The starting design is a helical minibinder of 65 residues, modelled against a bacterial YbaK/aminoacyl-tRNA synthetase-associated domain-containing protein.

Target sequence: MNPYEKIIELLKSNKVWFEKLEHEPVYTSEQAAAVRGMDLESGAKALLFKADNDFVLVVLGGHKKVDWKKLKTHLGVKKIRMATPEEVVEQMGVEVGACYPFGNVANLRTLADKSLAEPKIISCNPGRHDVSIKFKFSDFQKLVQPEVVSVT

Starting binder sequence: QEEEEEESEENKEIVREYERRFRNGEISREFFIRVLRQRLREVESMEGESLEEFLRETIREYENQ

Backbone model:
Amino acid sequence: MNPYEKIIELLKSNKVWFEKLEHEPVYTSEQAAAVRGMDLESGAKALLFKADNDFVLVVLGGHKKVDWKKLKTHLGVKKIRMATPEEVVEQMGVEVGACYPFGNVANLRTLADKSLAEPKIISCNPGRHDVSIKFKFSDFQKLVQPEVVSVT
Amino acid sequence: QEEEEEESEENKEIVREYERRFRNGEISREFFIRVLRQRLREVESMEGESLEEFLRETIREYENQ
């Protein structure tokens, strides 16, 4: 199963509410918010980092930017960089720019920025640029068990 | 500020490595530009502006070839 299919199966097998929307491909948080008809802050974007020798997925609201210093401090690492496109494919099974927030599907340590807890309903691209899903942040927390931290 | 510059230079070197691979015929122009655009979208989600401009200039250089 590809990551998209794994995410949908995860949601179905755990019987959590979600909605699926098919749309034109989107590549930015602003484009995604527009096509979904949702506020920018309820969109979840995912960035893959290499922190020293380990990969870490960071999930944040579409209106936020990652603070390098807060991220490094939380992780306790000396070196951090964004994963290369090849590393994204290797670690997450998706093309460049299609990272999904369900890090457990890729067996990745996952951090979620605290600001994502404010919307009750969040959305993301589930490993495809032309599909969005909506789900409860509380269900995301239960299924993914991210470390909820301030990294923006 | 020193740490941010070091990390930015490391990210630029990663881009230069992909540029070398393109120049050596190891990757296609399409793939290289996709790498640059993906990196740009990621940088736009991070604090800092010097890497963003570097990426935009590099994209412009290679899109028109």
């Amino acid at each position: 199963m590809n990551p998209y299919e794994k995410i949908i199966e995860l949601l179905k097998s755990n019987k959590v509410w979600f909605e699926k929307l098919e749309h034109e491909p989107v590549y930015t948080s602003e484009q995604a918010a527009a096509v979904r008809g949702m506020d920018l802050e309820s969109g979840a974007k995912a960035l893959l980092f290499k922190a020293d020798n380990d990969f870490v997925l960071v999930v944040l609201g579409g209106h936020k930017k990652v603070d390098w210093k807060k991220l490094k401090t939380h992780l306790g690492v000396k070196k951090i960089r964004m994963a290369t496109p090849e590393e994204v494919v290797e670690q997450m099974g998706v093309e460049v720019g299609a990272c999904y927030p369900f890090g457990n599907v890729a067996n990745l340590r996952t951090l979620a920025d605290k600001s994502l807890a404010e919307p009750k309903i969040i959305s993301c691209n589930p490993g495809r640029h032309d599909v969005s899903i909506k789900f409860k942040f509380s269900d995301f927390q239960k299924l993914v068990q991210p470390e909820v931290v301030s990294v923006t | 500020q020193e740490e941010e510059e070091e990390e930015s230079e490391e990210n630029k070197e990663i881009v230069r490595e992909y540029e070398r691979r393109f120049r050596n015929g190891e990757i296609s122009r399409e793939f290289f530009i996709r790498v640059l655009r993906q990196r740009l979208r990621e940088v736009e989600s991070m604090e800092g502006e010097s890497l963003e401009e570097f990426l935009r200039e590099t994209i412009r250089e290679y899109e028109n070839q």

The binder's first helix lies along target residues Arg81, Thr84 and Pro85, with salt bridges to the target's Lys72 and Glu86. Its second helix crosses target Tyr27, Leu47, Met82 and Val96. In the following loop, binder Met46 rests among target Phe49, Val66, Trp68 and Met82.

Every structure and every verdict on binding here comes from prediction, with nothing measured. Each candidate is made from the best design so far, the parent, and compared with it.

The first candidate has methionine in place of Tyr18 and glutamate in place of Arg41, and it ranks worse. In the parent, Tyr18 lies against target Pro85 and Glu86, while Arg41 leans on target Tyr27. Removing an aromatic ring and reversing a charge could each disturb these contacts, but the candidate has no reliable placement on the target to show which matters.

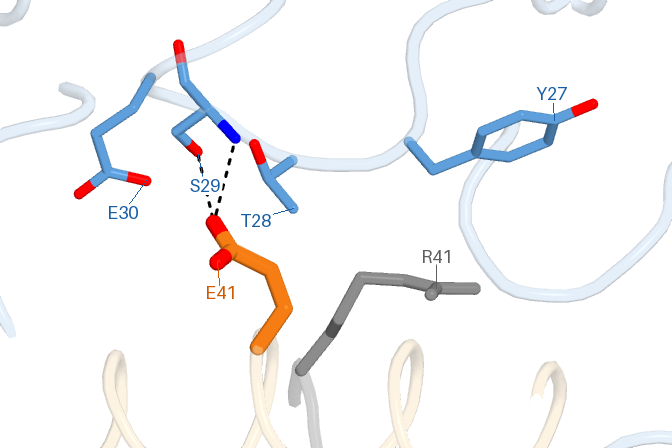
Glutamate in place of Arg41, with the old side chain gray, the new one orange and target Tyr27, Thr28, Ser29 and Glu30 blue. In every panel, a dashed line is a polar contact in that particular model; the description keeps to bonds found in a majority of the models.

Leucine in place of Glu42, with glutamate in place of Met46, is predicted to impair binding. The parent's Glu42 touches target Leu47 and Met82, and its Met46 occupies the hydrophobic patch around target Phe49 and Trp68. A carboxylate there would probably be costly to strip of water, although the uncertain pose leaves either replacement suspect.

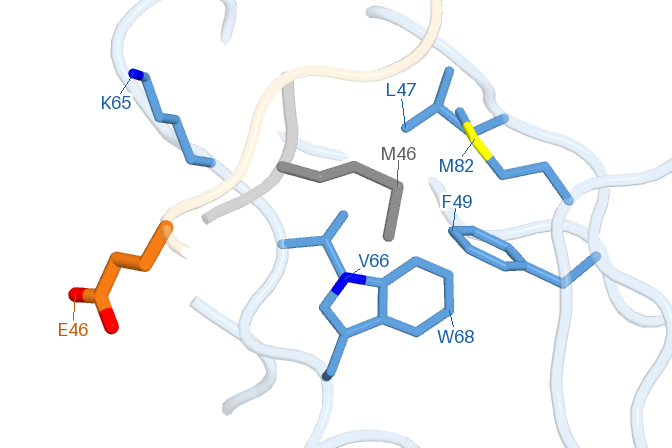
Glutamate in place of Met46, overlaid on the parent's pose near target Phe49, Val66, Trp68 and Met82.

With leucine in place of Arg39, the next candidate outperforms the parent in silico. Arginine lies against target Met82 and hydrogen-bonds to the backbone of target Ala83. Leucine gives up that bond but touches both Met82 and Pro85, a nonpolar surface that plausibly suits it better. The binder's Asn11 and Ile14 also gain contact with target Met82, while its Glu3 loses a salt bridge to target Lys72. This candidate becomes the parent.

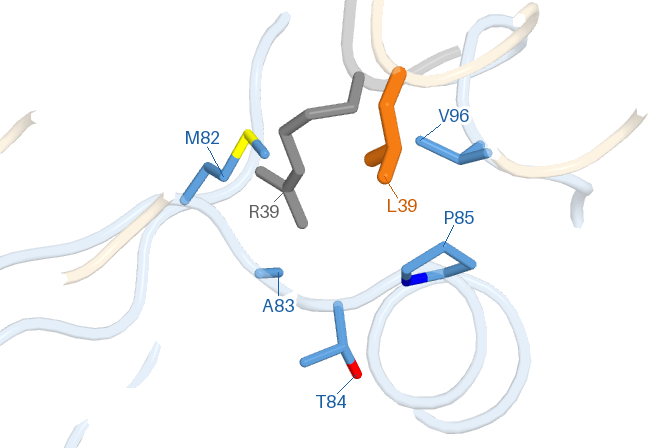
Leucine in place of Arg39, beside target Met82, Ala83, Pro85 and Val96.

Serine in place of Asn11 and tryptophan in place of Glu47 together score far below the parent. Asn11 hydrogen-bonds to the backbone of target Met82, and Glu47 makes backbone hydrogen bonds with target Val66 and Trp68. Serine may be too short to reach, or tryptophan too bulky for the loop. No dependable model of the complex emerges to distinguish the two.

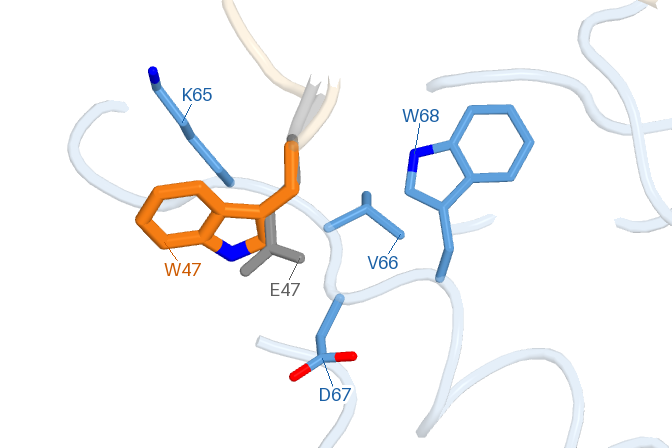
Tryptophan in place of Glu47, near target Lys65, Val66, Asp67 and Trp68.

Asparagine in place of Leu39, combined with glutamine in place of Glu42, is predicted to be severely damaging. Asparagine offers a polar amide where leucine covers target Met82 and Pro85. Glutamine removes the charge from a residue that touches target Leu47 and Val96 and hydrogen-bonds to the backbone of target Gly97. Both changes could contribute, and the pose is unresolved.

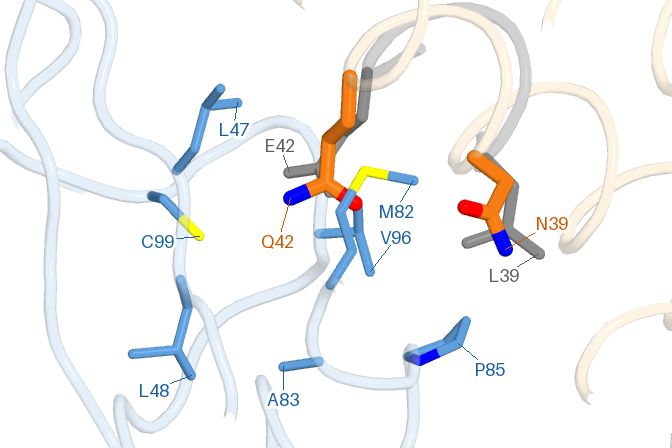
Asparagine in place of Leu39 and glutamine in place of Glu42, with target Leu47, Met82, Pro85 and Val96.

A candidate carrying glutamate in place of Gln38 and valine in place of Leu39 underperforms in silico. Gln38 hydrogen-bonds to target Glu95, so glutamate could set two negative charges side by side. Valine remains hydrophobic but has less reach toward target Met82 and Pro85. These explanations are tentative, since this binder cannot be placed with confidence.

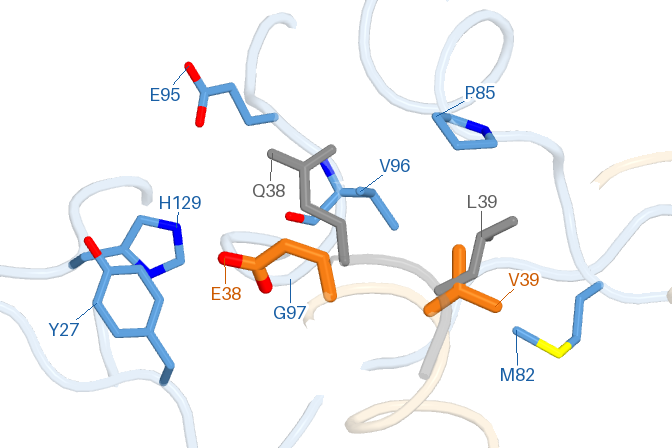
Glutamate in place of Gln38 and valine in place of Leu39, near target Met82, Pro85, Glu95 and Val96.

Pairing arginine in place of Glu44 with glutamate in place of Met46 gives a candidate that ranks far worse. Glu44 only grazes target Lys65 in this parent, but arginine would bring positive charge toward that lysine. Glutamate again displaces methionine from the patch around target Phe49 and Trp68. Neither candidate with Glu46 finds a clear pose, which suggests a need for a hydrophobic residue there without isolating the effect.

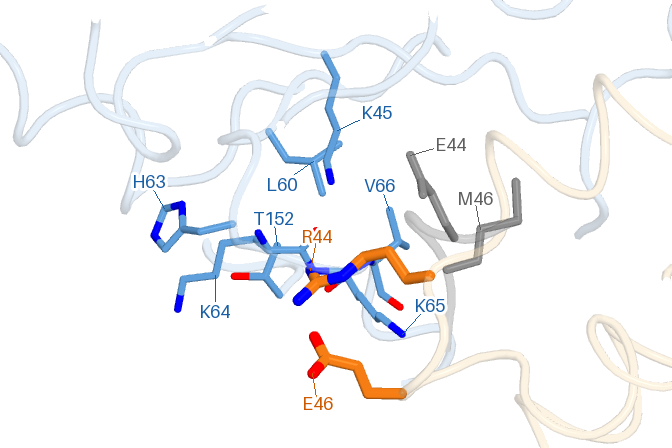
Arginine in place of Glu44 and glutamate in place of Met46, overlaid on the parent's pose near target Lys45, Lys64, Lys65 and Val66.

Isoleucine in place of Val35, together with proline in place of Glu47, is predicted to improve binding greatly. Valine scarcely reaches target Pro85, whereas the larger isoleucine packs against it. Proline gives up the backbone hydrogen bonds of Glu47 and lies against target Val66 and Trp68. It also removes a negative charge near target Asp67 and may stiffen the loop. Elsewhere, binder Gln38 gains contact with target Tyr27, and binder Leu39 trades target Met82 for Val96. The credit cannot be divided, and both replacements pass into the new parent.

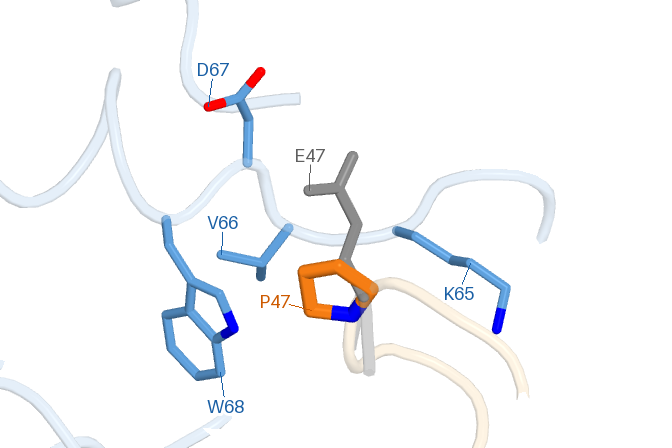
Proline in place of Glu47, beside target Val66, Asp67 and Trp68.

Leucine in place of Glu44 and valine in place of Pro47 cause a steep fall in the ranking. In this parent, Glu44 has a substantial role, hydrogen-bonding to both side chain and backbone of target Ser29 and forming a salt bridge with target Lys45. Leucine can do none of this and merely brushes target Lys65. Valine restores a backbone hydrogen bond to target Val66 but loses proline's packing against Val66 and Trp68. Either loss could account for the result.

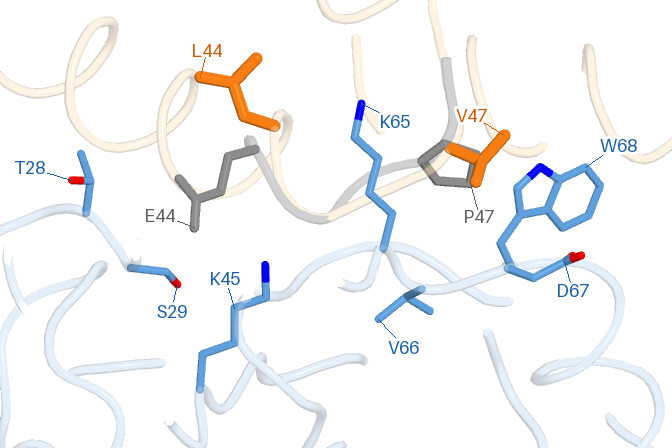
Leucine in place of Glu44 and valine in place of Pro47, with target Ser29, Lys45, Val66 and Trp68.

The combination of leucine in place of Met46 and valine in place of Leu51 is predicted to be advantageous. Like methionine, Leu46 packs against target Phe49 and Trp68, and its backbone hydrogen-bonds to target Lys65. Position 51, in the binder's third helix, has no lasting contact with the target in either form. Apart from a new touch between binder Arg41 and target Gly97, the contacts offer little explanation, though the less flexible leucine may settle into the patch more readily. Both replacements are carried forward.

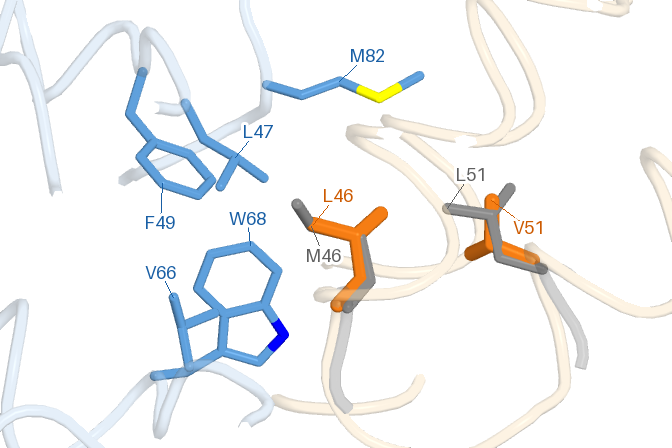
Leucine in place of Met46 and valine in place of Leu51, with target Leu47, Phe49, Trp68 and Met82.

Tyrosine in place of Glu4, with leucine in place of Val51, leaves the ranking about the same. Neither position holds a steady contact with the target before or after the change, which probably explains the indifference. The parent is retained.

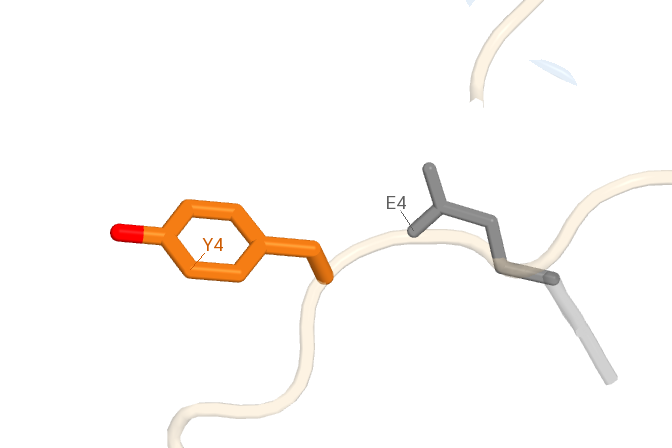
Tyrosine in place of Glu4, with the parent overlaid on the new pose and no target residue close enough to draw.

When tyrosine in place of Glu4 accompanies phenylalanine in place of Glu44, the candidate scores far below the parent. Its position on the target becomes uncertain. Because the previous candidate accommodates Tyr4, suspicion falls on Phe44, whose bulky ring cannot reproduce glutamate's bonds to target Ser29 and Lys45.

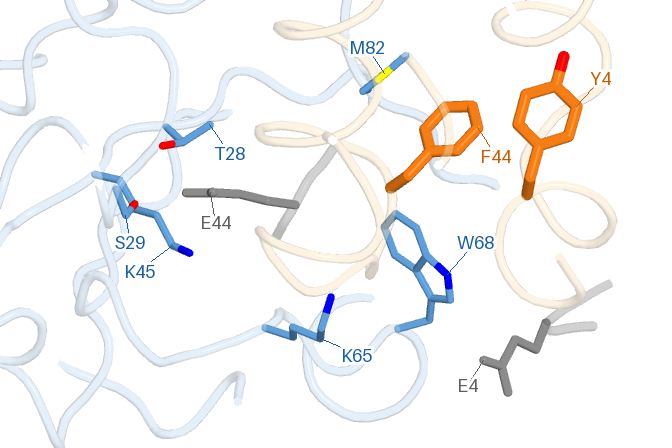
Phenylalanine in place of Glu44 and tyrosine in place of Glu4, overlaid on the parent's pose with target Thr28, Ser29, Lys45 and Trp68.

On its own, leucine in place of Val51 scores level with the parent. Neither side chain engages the target consistently. This candidate undoes one half of the earlier replacement at positions 46 and 51 at no evident cost, so Leu46 is the likely source of that gain. Val51 stays in the parent.

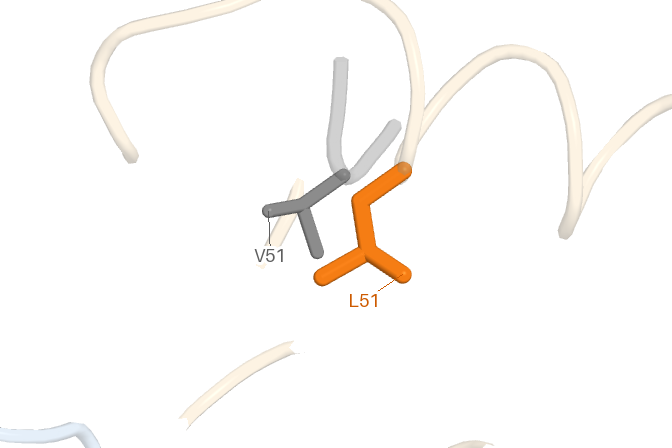
Leucine in place of Val51, with no target residue near enough to be shown.

Tyrosine in place of Glu4 and lysine in place of Arg37 are predicted to be tolerated. Lysine keeps the positive charge and, like arginine, only skims target Tyr27. Tyr4 now reaches target Trp68, while binder Glu3 loses its salt bridge to target Lys72. These changes may offset each other or simply matter little, and neither replacement is kept.

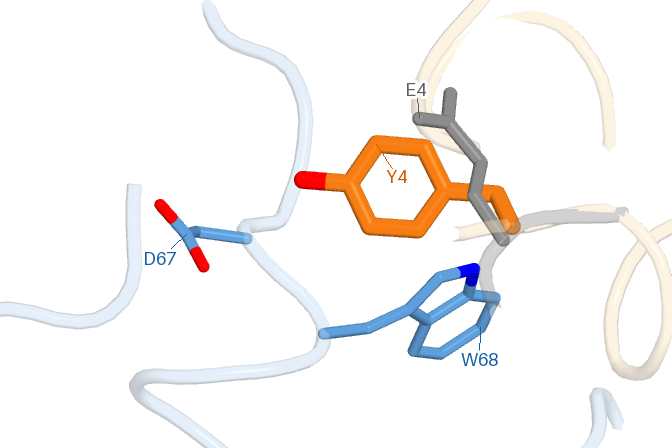
Tyrosine in place of Glu4, near target Asp67 and Trp68.

Asparagine in place of Arg41 is predicted to impair binding severely. Arginine stretches across target Tyr27, Thr28 and Gly97, hydrogen-bonds to target Asn125 and pairs its backbone with that of Tyr27. Asparagine still touches Tyr27 and finds hydrogen bonds to target Lys45 and Gly97, but the Asn125 bond, backbone pairing and Thr28 contact disappear. With only one replacement made, the loss belongs to this position. Arginine's reach appears to be worth its proximity to the like charge of target Arg36.

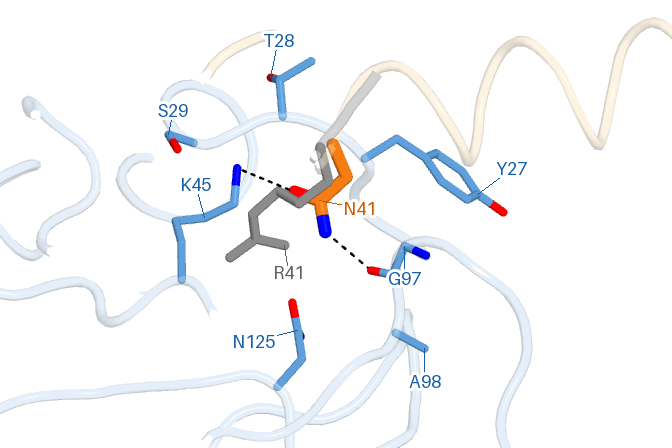
Asparagine in place of Arg41, among target Tyr27, Thr28, Lys45, Gly97 and Asn125.

With tyrosine in place of Glu4 and glycine in place of Gln38, the candidate ranks about level with the parent. Glutamine contacts target Tyr27, Glu95, Val96 and His129, and all of this is lost. Glycine instead makes a backbone hydrogen bond with target Gly97, and Tyr4 again meets target Trp68. The new contacts may compensate, but a well-connected side chain evidently need not be essential. The parent is unchanged.

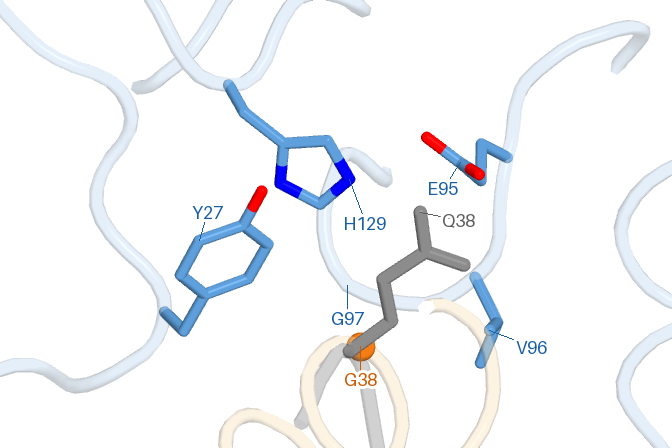
Glycine in place of Gln38, near target Tyr27, Glu95, Val96, Gly97 and His129.

The best design overall is therefore the parent carrying Ile35, Leu39, Leu46, Pro47 and Val51. It ranks far better than the starting design, and its interface is predicted with confidence.

Final binder sequence: QEEEEEESEENKEIVREYERRFRNGEISREFFIRILRQLLREVESLPGESVEEFLRETIREYENQ

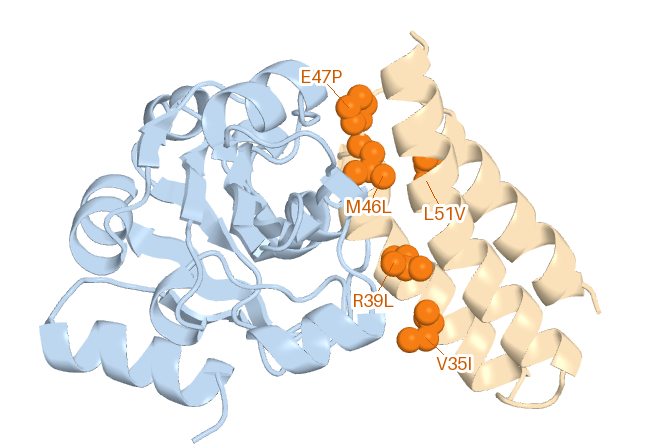
The final complex, with the target pale blue, the binder pale orange and the side chains that differ from the start as orange spheres.

For this target, the predictions favor an interface carried by the binder's second helix and following loop, supported by first-helix contacts from target Lys72 to Glu86. Hydrophobic side chains suit binder positions 35 and 39, with isoleucine and leucine covering target Pro85 and Val96. Leucine at 46 and proline at 47 suit the patch formed by target Phe49, Val66 and Trp68. Between them, the preferred residues are charged: arginine at 41 to reach target Tyr27 and Asn125, and glutamate at 44 to meet target Ser29 and Lys45. Binder positions 4, 37 and 51 appear permissive, and 38 accepts glycine alongside Tyr4.

The clearest thing to avoid is shortening Arg41 to asparagine. On the less certain evidence of paired replacements, the predictions also disfavor a hydrophobic or positive residue at 44, a negative charge at 46, a smaller or polar substitute for Leu39, and exchanging Glu42 for leucine or glutamine.